User: The target is an esterase from Actinomycetes: MHAVALVLRLTAKPGSSTAARARARMRKPKGSGRPPAALCRRHDVSVRRVSGFDCWTVRPRGDAATRGAVYVHGGAYTSEIARQHWALIGSLADRGVRVEVPLYGLAPQHTYRAAYPLVIEVYRQLLERLPAGAVTLAGDSAGAGLALGVAGQLAAAALPQPRRIILVSPWLDLTLSGPDVRAVARRDPWLTPAGLVEIGRVWAGGDDPSDPRLSPLNGPLTGLAPVTVFIGTRDVFYPGVRRLRERAAAEGVPLDVTVCAGAVHVYPLTPTPEGRAAATRIVEDVSR

The starting design is an 84-residue minibinder: MLEELKEYFIRYGIKNPEYLKLVERNLERYYRFLLRFVEKNGENPSEEEMMLFLIGLGVVSYFQGKPISDEVLEKFFRIYLAER

The two are predicted to dock like this:
Amino acid sequence: MHAVALVLRLTAKPGSSTAARARARMRKPKGSGRPPAALCRRHDVSVRRVSGFDCWTVRPRGDAATRGAVYVHGGAYTSEIARQHWALIGSLADRGVRVEVPLYGLAPQHTYRAAYPLVIEVYRQLLERLPAGAVTLAGDSAGAGLALGVAGQLAAAALPQPRRIILVSPWLDLTLSGPDVRAVARRDPWLTPAGLVEIGRVWAGGDDPSDPRLSPLNGPLTGLAPVTVFIGTRDVFYPGVRRLRERAAAEGVPLDVTVCAGAVHVYPLTPTPEGRAAATRIVEDVSR
Amino acid sequence: MLEELKEYFIRYGIKNPEYLKLVERNLERYYRFLLRFVEKNGENPSEEEMMLFLIGLGVVSYFQGKPISDEVLEKFFRIYLAER
């Protein structure tokens, strides 16, 4: 993990270090949302339109799946699903999990107003196939924030909680205004608060970024499905996870947090010993 | 060295053979650059140090979906070998 951090500081951190650089990033062409050919050869992969966006289904071949997941990919709400997301999705499918992959609309062309109904409807459609006690809602980074925010809205949508919620390095507070964020930002080799705050402002679409739907750190915890979090200490989102854990303890709500000392943003998605160990636990938790 | 690096990426989760081939190509380039750098600058890193640096470069280039440029490699090795 140490050498990964050194390289990230030189290659990634400069690209989003200011609001202007973040706006330039948002103008870049979006990547392909298509799953890799190797994944399509191993599993039954299909696509459908849901609420005006593509939703991919990765379904293991053979016996009908008894576990399902909705996976909400990260990318700061502006970058399309990437190879590391498909790698985790593929590992879930390798263990018999049916995975729904909503490709929500990205900033600046779209906001959370389009993403929420999409993820809720994908979840609802999965419940037509599997009971809620067999379904996991999961995501990484921005996608983890969106997933937790959606979980907080399920009661209002007359939908049951899933079996489990799994959050990889979640972006819980779009404002990044909590204590310790500046201190951790100096140790984060990748993410910069200024750039993320600007992307979050655009994602909010003129609404208050502190709204619980945008910043689920401000939303409900009581009544949610069991939440599991993976977070590295060299991640600007680490202070938000610490505050979530403090809130959960004060409210008597169970929250399972794995803190990896020295690990970087979305470390569970990295091809490292730490990343493999975390990804294995995620796959075990979802598939059992 | 290159064989040990390949085994690392297989062990730690790159299952897609197309991505593994890309990582192997990138690692070969980074290793050649490192050897030229240490010769030119009179450096003598341990085998363990070389492995750690090459693994880090491999992980990040895999994650970013593009190879690390020679400009960045020069800066990286200068900071962490020559100016340490």

Where does it sit?

Advisor: It covers the target's hydrophobic N-terminal helix, including Val4, Val7 and Leu10, and a patch around Pro271, with the target's Arg83, Asp94 and Arg276 offering charged partners. None of these binders has been made or tested; all structures and binding effects are predictions.

User: What does R11Y do?

Advisor: The binder's Arg11, in helix 1, makes a backbone hydrogen bond to target Arg276. Tyrosine is expected to leave affinity about the same, so the start remains the running best. It keeps that bond and adds another, plus packing against Arg276, without evident benefit.

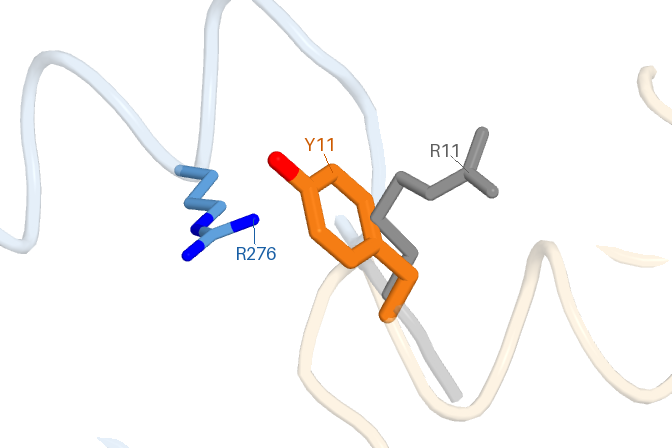
R11Y beside target Arg276, with the old side chain gray, the new one orange and target residues blue. These views use one predicted model apiece and draw its polar contacts as dashes; the discussion ignores those that don't recur across predictions.

User: And G56W?

Advisor: Gly56, in binder helix 3, grazes target Ala3, Val4 and Val7. The substitution is expected to reduce affinity sharply. No reliable bound arrangement emerges, probably because tryptophan cannot fit where the helices approach so closely.

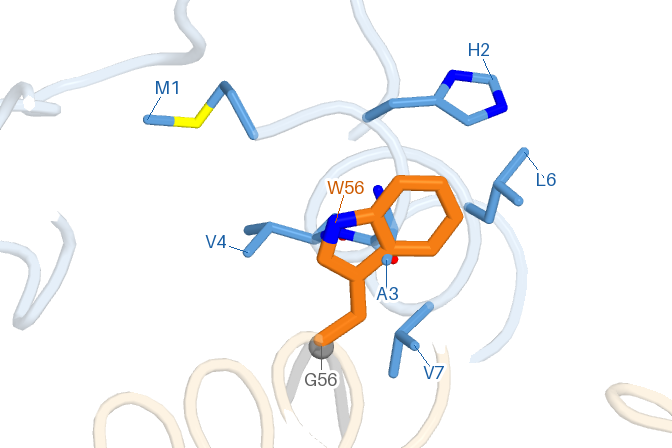
G56W overlaid on the earlier pose, near target Ala3, Val4 and Val7.

User: What about F63H?

Advisor: The binder's Phe63, also in helix 3, rests against target Gln84, Trp190, Val266, Leu269 and Thr270. A large reduction in affinity is expected. The design cannot be placed confidently, and histidine may be too polar for this largely hydrophobic pocket.

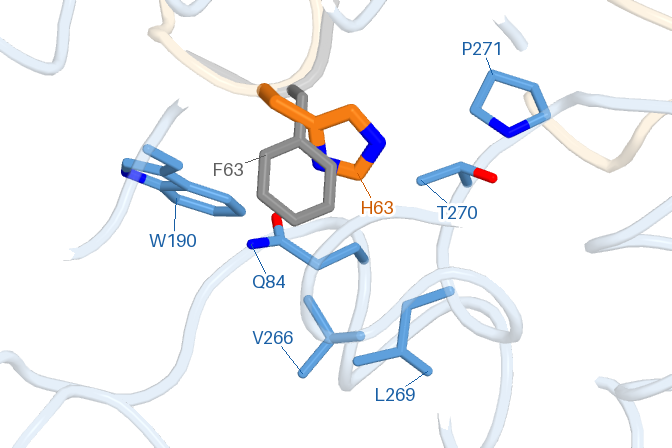
F63H among target Gln84, Trp190, Val266, Leu269 and Thr270.

User: How do V60L and I68N fare together?

Advisor: Val60, in binder helix 3, nestles against target Val4, Val7 and Leu8, while Ile68, in the following loop, brushes target Val7 and Thr11. The pair is expected to reduce affinity greatly, and the binding mode becomes uncertain. Leucine might crowd the target helix, or asparagine might remove hydrophobic cover; their effects cannot be separated.

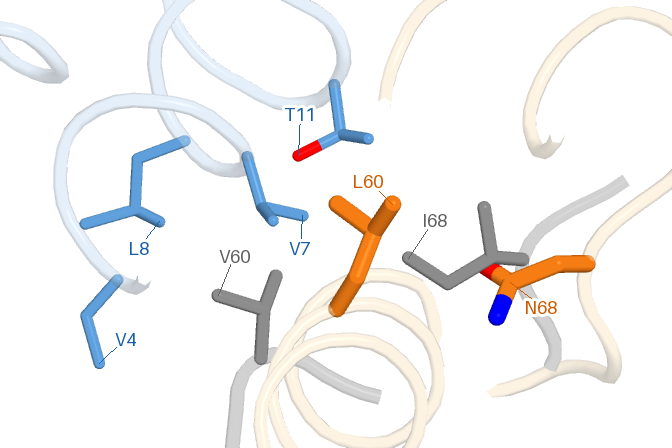
V60L and I68N overlaid on the earlier pose, with target Val4, Val7, Leu8 and Thr11.

User: And Y12H with K15F?

Advisor: Tyr12, in binder helix 1, lies against target Thr272, Pro273 and Arg276, and Lys15, in the next loop, forms a salt bridge with target Asp94. Affinity is expected to fall steeply. There is no dependable pose to inspect. Phenylalanine cannot keep the salt bridge, a plausible cause, but histidine could also contribute.

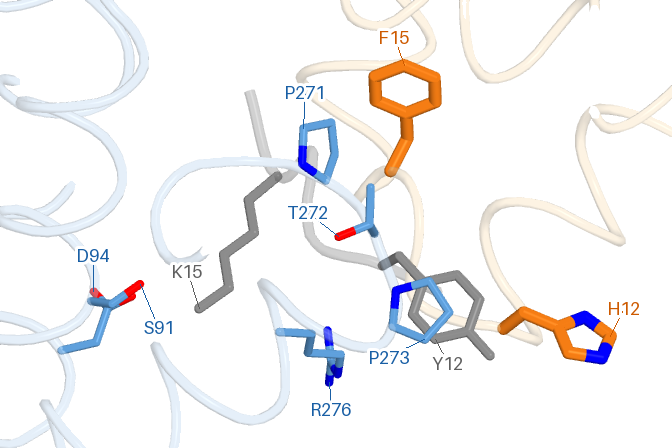
Y12H and K15F superimposed on the earlier pose, near target Asp94, Thr272, Pro273 and Arg276.

User: What happens with F76E?

Advisor: Phe76, in binder helix 4, covers target Leu6, Val7 and Leu10. Glutamate is expected to reduce affinity severely. No convincing complex results, likely because burying a charge against these hydrocarbon side chains is costly.

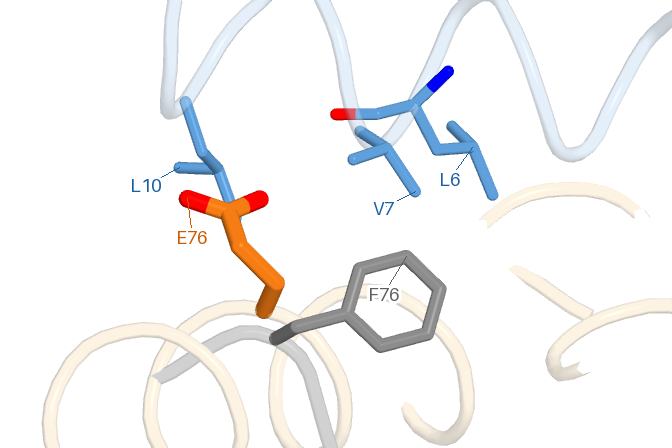
F76E overlaid on the earlier pose, facing target Leu6, Val7 and Leu10.

User: What about F63L?

Advisor: This again replaces the binder's phenylalanine in the pocket by target Trp190. Leucine is expected to enhance affinity, and this design becomes the running best. It retains contact with target Gln84, Trp190 and Thr270 but loses Val266 and Leu269. Taken with histidine, this suggests that a smaller, still nonpolar side chain fits more comfortably.

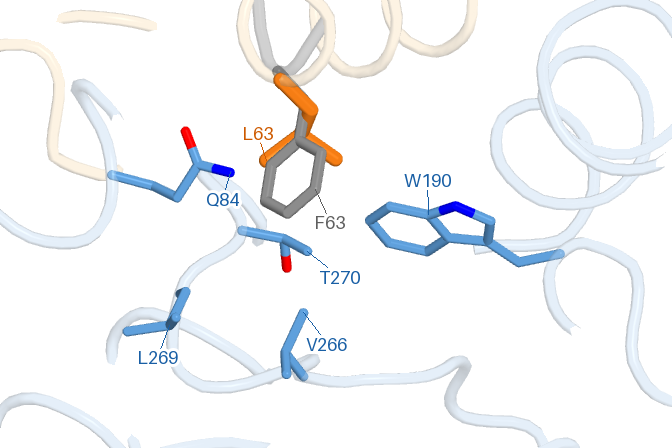
F63L with target Gln84, Trp190, Val266, Leu269 and Thr270.

User: What does Y62Q do to that design?

Advisor: Tyr62, in binder helix 3, leans on target Arg83 and Pro271 and makes a backbone hydrogen bond to that arginine. Much lower affinity is expected. The pose is unresolved, perhaps because glutamine lacks the ring's broad packing surface.

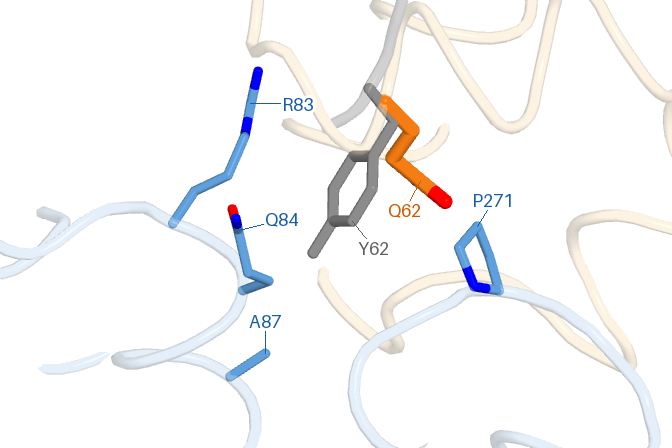
Y62Q beside target Arg83, Gln84, Ala87 and Pro271.

User: And Y62R?

Advisor: Replacing the same ring between target Arg83 and Pro271 with arginine is also expected to reduce affinity greatly, again without a reliable pose. Repulsion from Arg83 may contribute, but the glutamine result points to ring loss as the shared problem.

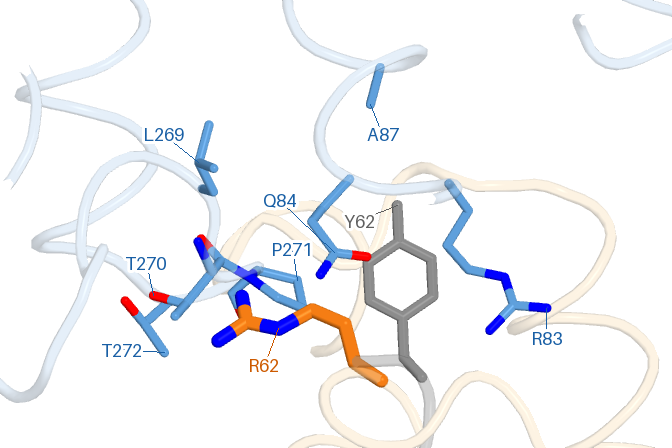
Y62R superimposed on the earlier pose, near target Arg83, Gln84 and Pro271.

User: How about V59L?

Advisor: Val59, in binder helix 3, sits between target Val4, Pro271 and Thr272. Leucine is expected to cause a large drop in affinity. Its contacts cannot be assigned confidently, but valine's compact, beta-branched shape may suit this junction better.

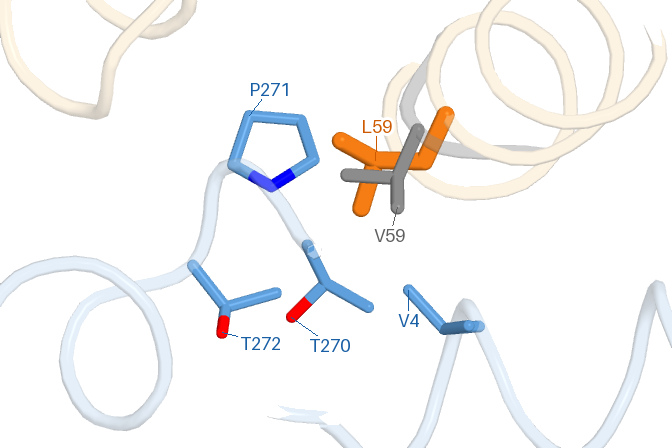
V59L among target Val4, Thr270, Pro271 and Thr272.

User: What does Y12N do?

Advisor: In the running best, the binder's Tyr12 touches target Pro271, Thr272, Pro273 and Arg276. Asparagine is expected to enhance affinity greatly, and it is carried forward with F63L. It keeps those contacts except Arg276, while binder Tyr8 gains packing against target Pro273, and binder Lys75 against target Leu10. The smaller residue may let the binder settle more snugly.

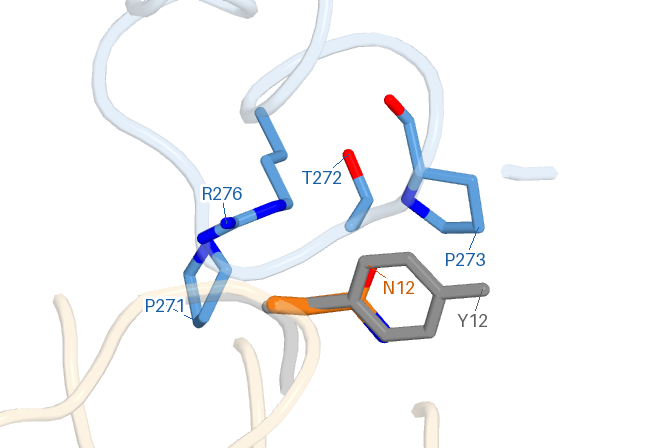
Y12N beside target Pro271, Thr272, Pro273 and Arg276.

User: And R11K with Q64M?

Advisor: The binder's Arg11 has its backbone bond to target Arg276, and its Gln64, in helix 3, hydrogen-bonds to target Thr11. Little change in affinity is expected, so neither is kept. Lysine preserves the backbone bond, methionine trades its predecessor's bond for packing against target Ala12 and Trp190, and binder Glu18 gains a salt bridge to target Arg41. Gains and losses may cancel.

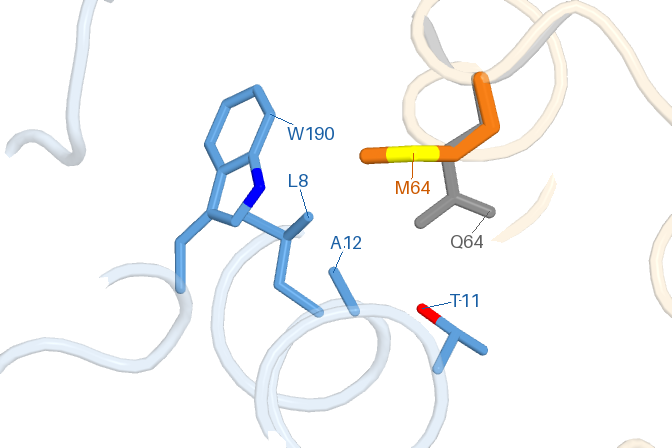
Q64M with target Leu8, Thr11, Ala12 and Trp190.

User: What about I14E?

Advisor: Ile14, in the loop after binder helix 1, rests on target Pro271. This substitution is expected to reduce affinity sharply. No trustworthy pose remains, plausibly because a carboxylate is a poor partner for proline's nonpolar ring.

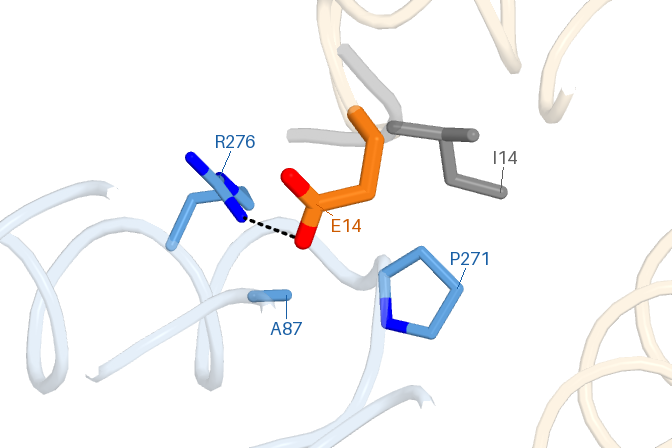
I14E near target Ala87, Pro271 and Arg276.

User: How do L22E and L52D fare?

Advisor: Leu22, in binder helix 2, only skims target Arg83, and Leu52, in binder helix 3, hardly reaches target Ala3. Together the substitutions are expected to enhance affinity, and both join the running best. Glu22 forms a salt bridge with Arg83, while Asp52 stays marginal. Binder Leu63 also gains contact with target Pro271, and binder Phe76 with target Ala3. The salt bridge is a plausible explanation, though neither substitution is assessed alone.

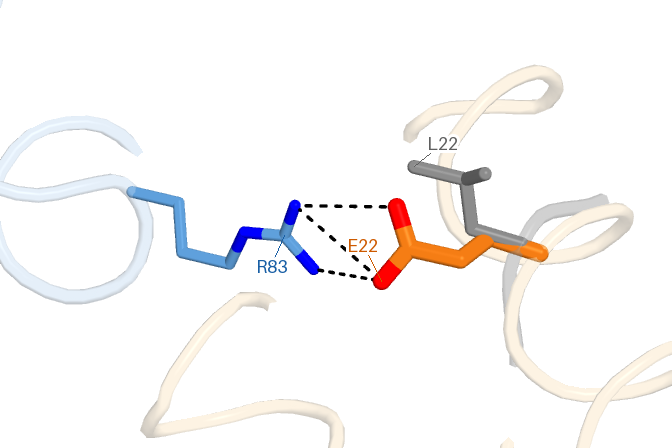
L22E beside target Arg83.

User: And R11W?

Advisor: The binder's Arg11 now only brushes target Arg276. Affinity is expected to stay roughly level, leaving the running best unchanged. Tryptophan lies against Arg276, but binder Leu63 loses contact with target Pro271, possibly offsetting any gain.

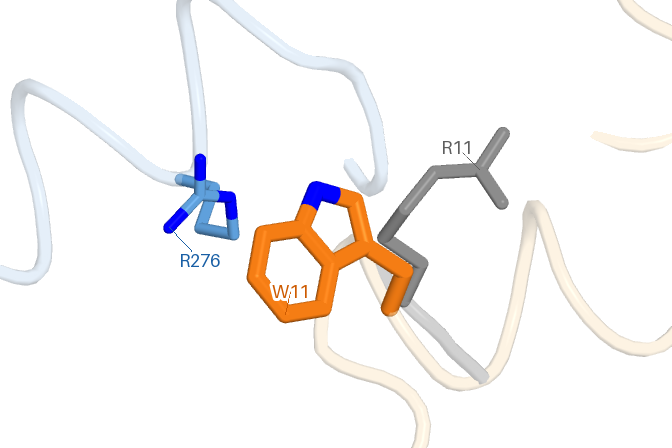
R11W beside target Arg276.

User: What does V59Y do?

Advisor: The binder's Val59 still contacts target Val4, Pro271 and Thr272. Tyrosine is expected to reduce affinity. It keeps those partners and adds target Thr270, but binder Val60 loses target Val4, suggesting that the ring displaces neighboring packing. Size alone cannot explain why leucine, in an earlier background, costs more.

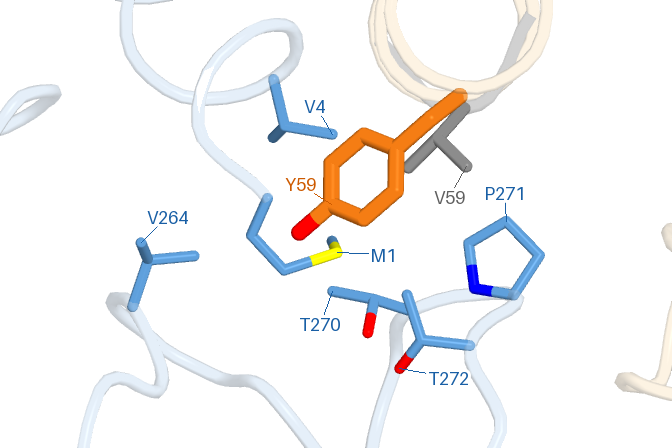
V59Y among target Val4, Thr270, Pro271 and Thr272.

User: Which design is best overall?

Advisor: The one carrying Y12N, L22E, L52D and F63L has a confidently modelled interface and is expected to have much higher affinity than the start: MLEELKEYFIRNGIKNPEYLKEVERNLERYYRFLLRFVEKNGENPSEEEMMDFLIGLGVVSYLQGKPISDEVLEKFFRIYLAER

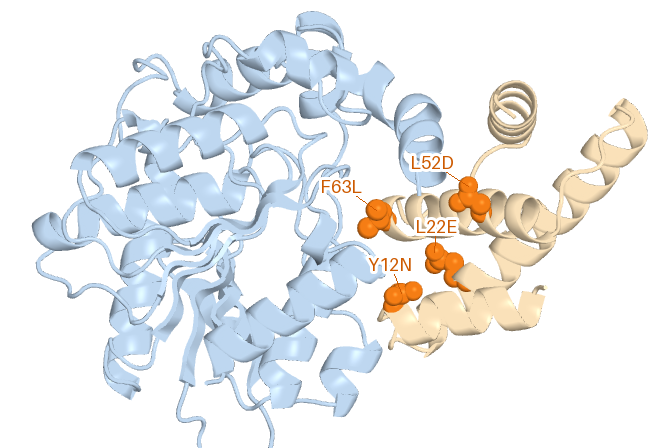
The final complex, with the target pale blue, the binder pale orange and side chains that differ from the start as orange spheres.

User: What does this target want from a binder?

Advisor: The predictions favor closely fitted nonpolar packing against the target's N-terminal helix and Pro271 region. On the binder, that means Ile14, compact Val59 and probably Val60, aromatic Tyr62, leucine at 63 and hydrophobic Phe76. Asparagine is preferred to tyrosine at 12, while position 11 tolerates several side chains without benefit. Salt bridges from binder Lys15 to target Asp94 and binder Glu22 to target Arg83 appear useful, although both inferences rest on paired substitutions.

The predictions disfavor bulk at binder position 56, larger residues at 59, ring loss at 62, histidine at 63 and negative charge at 14 or 76. Matching shape and polarity appears to matter more than adding contacts.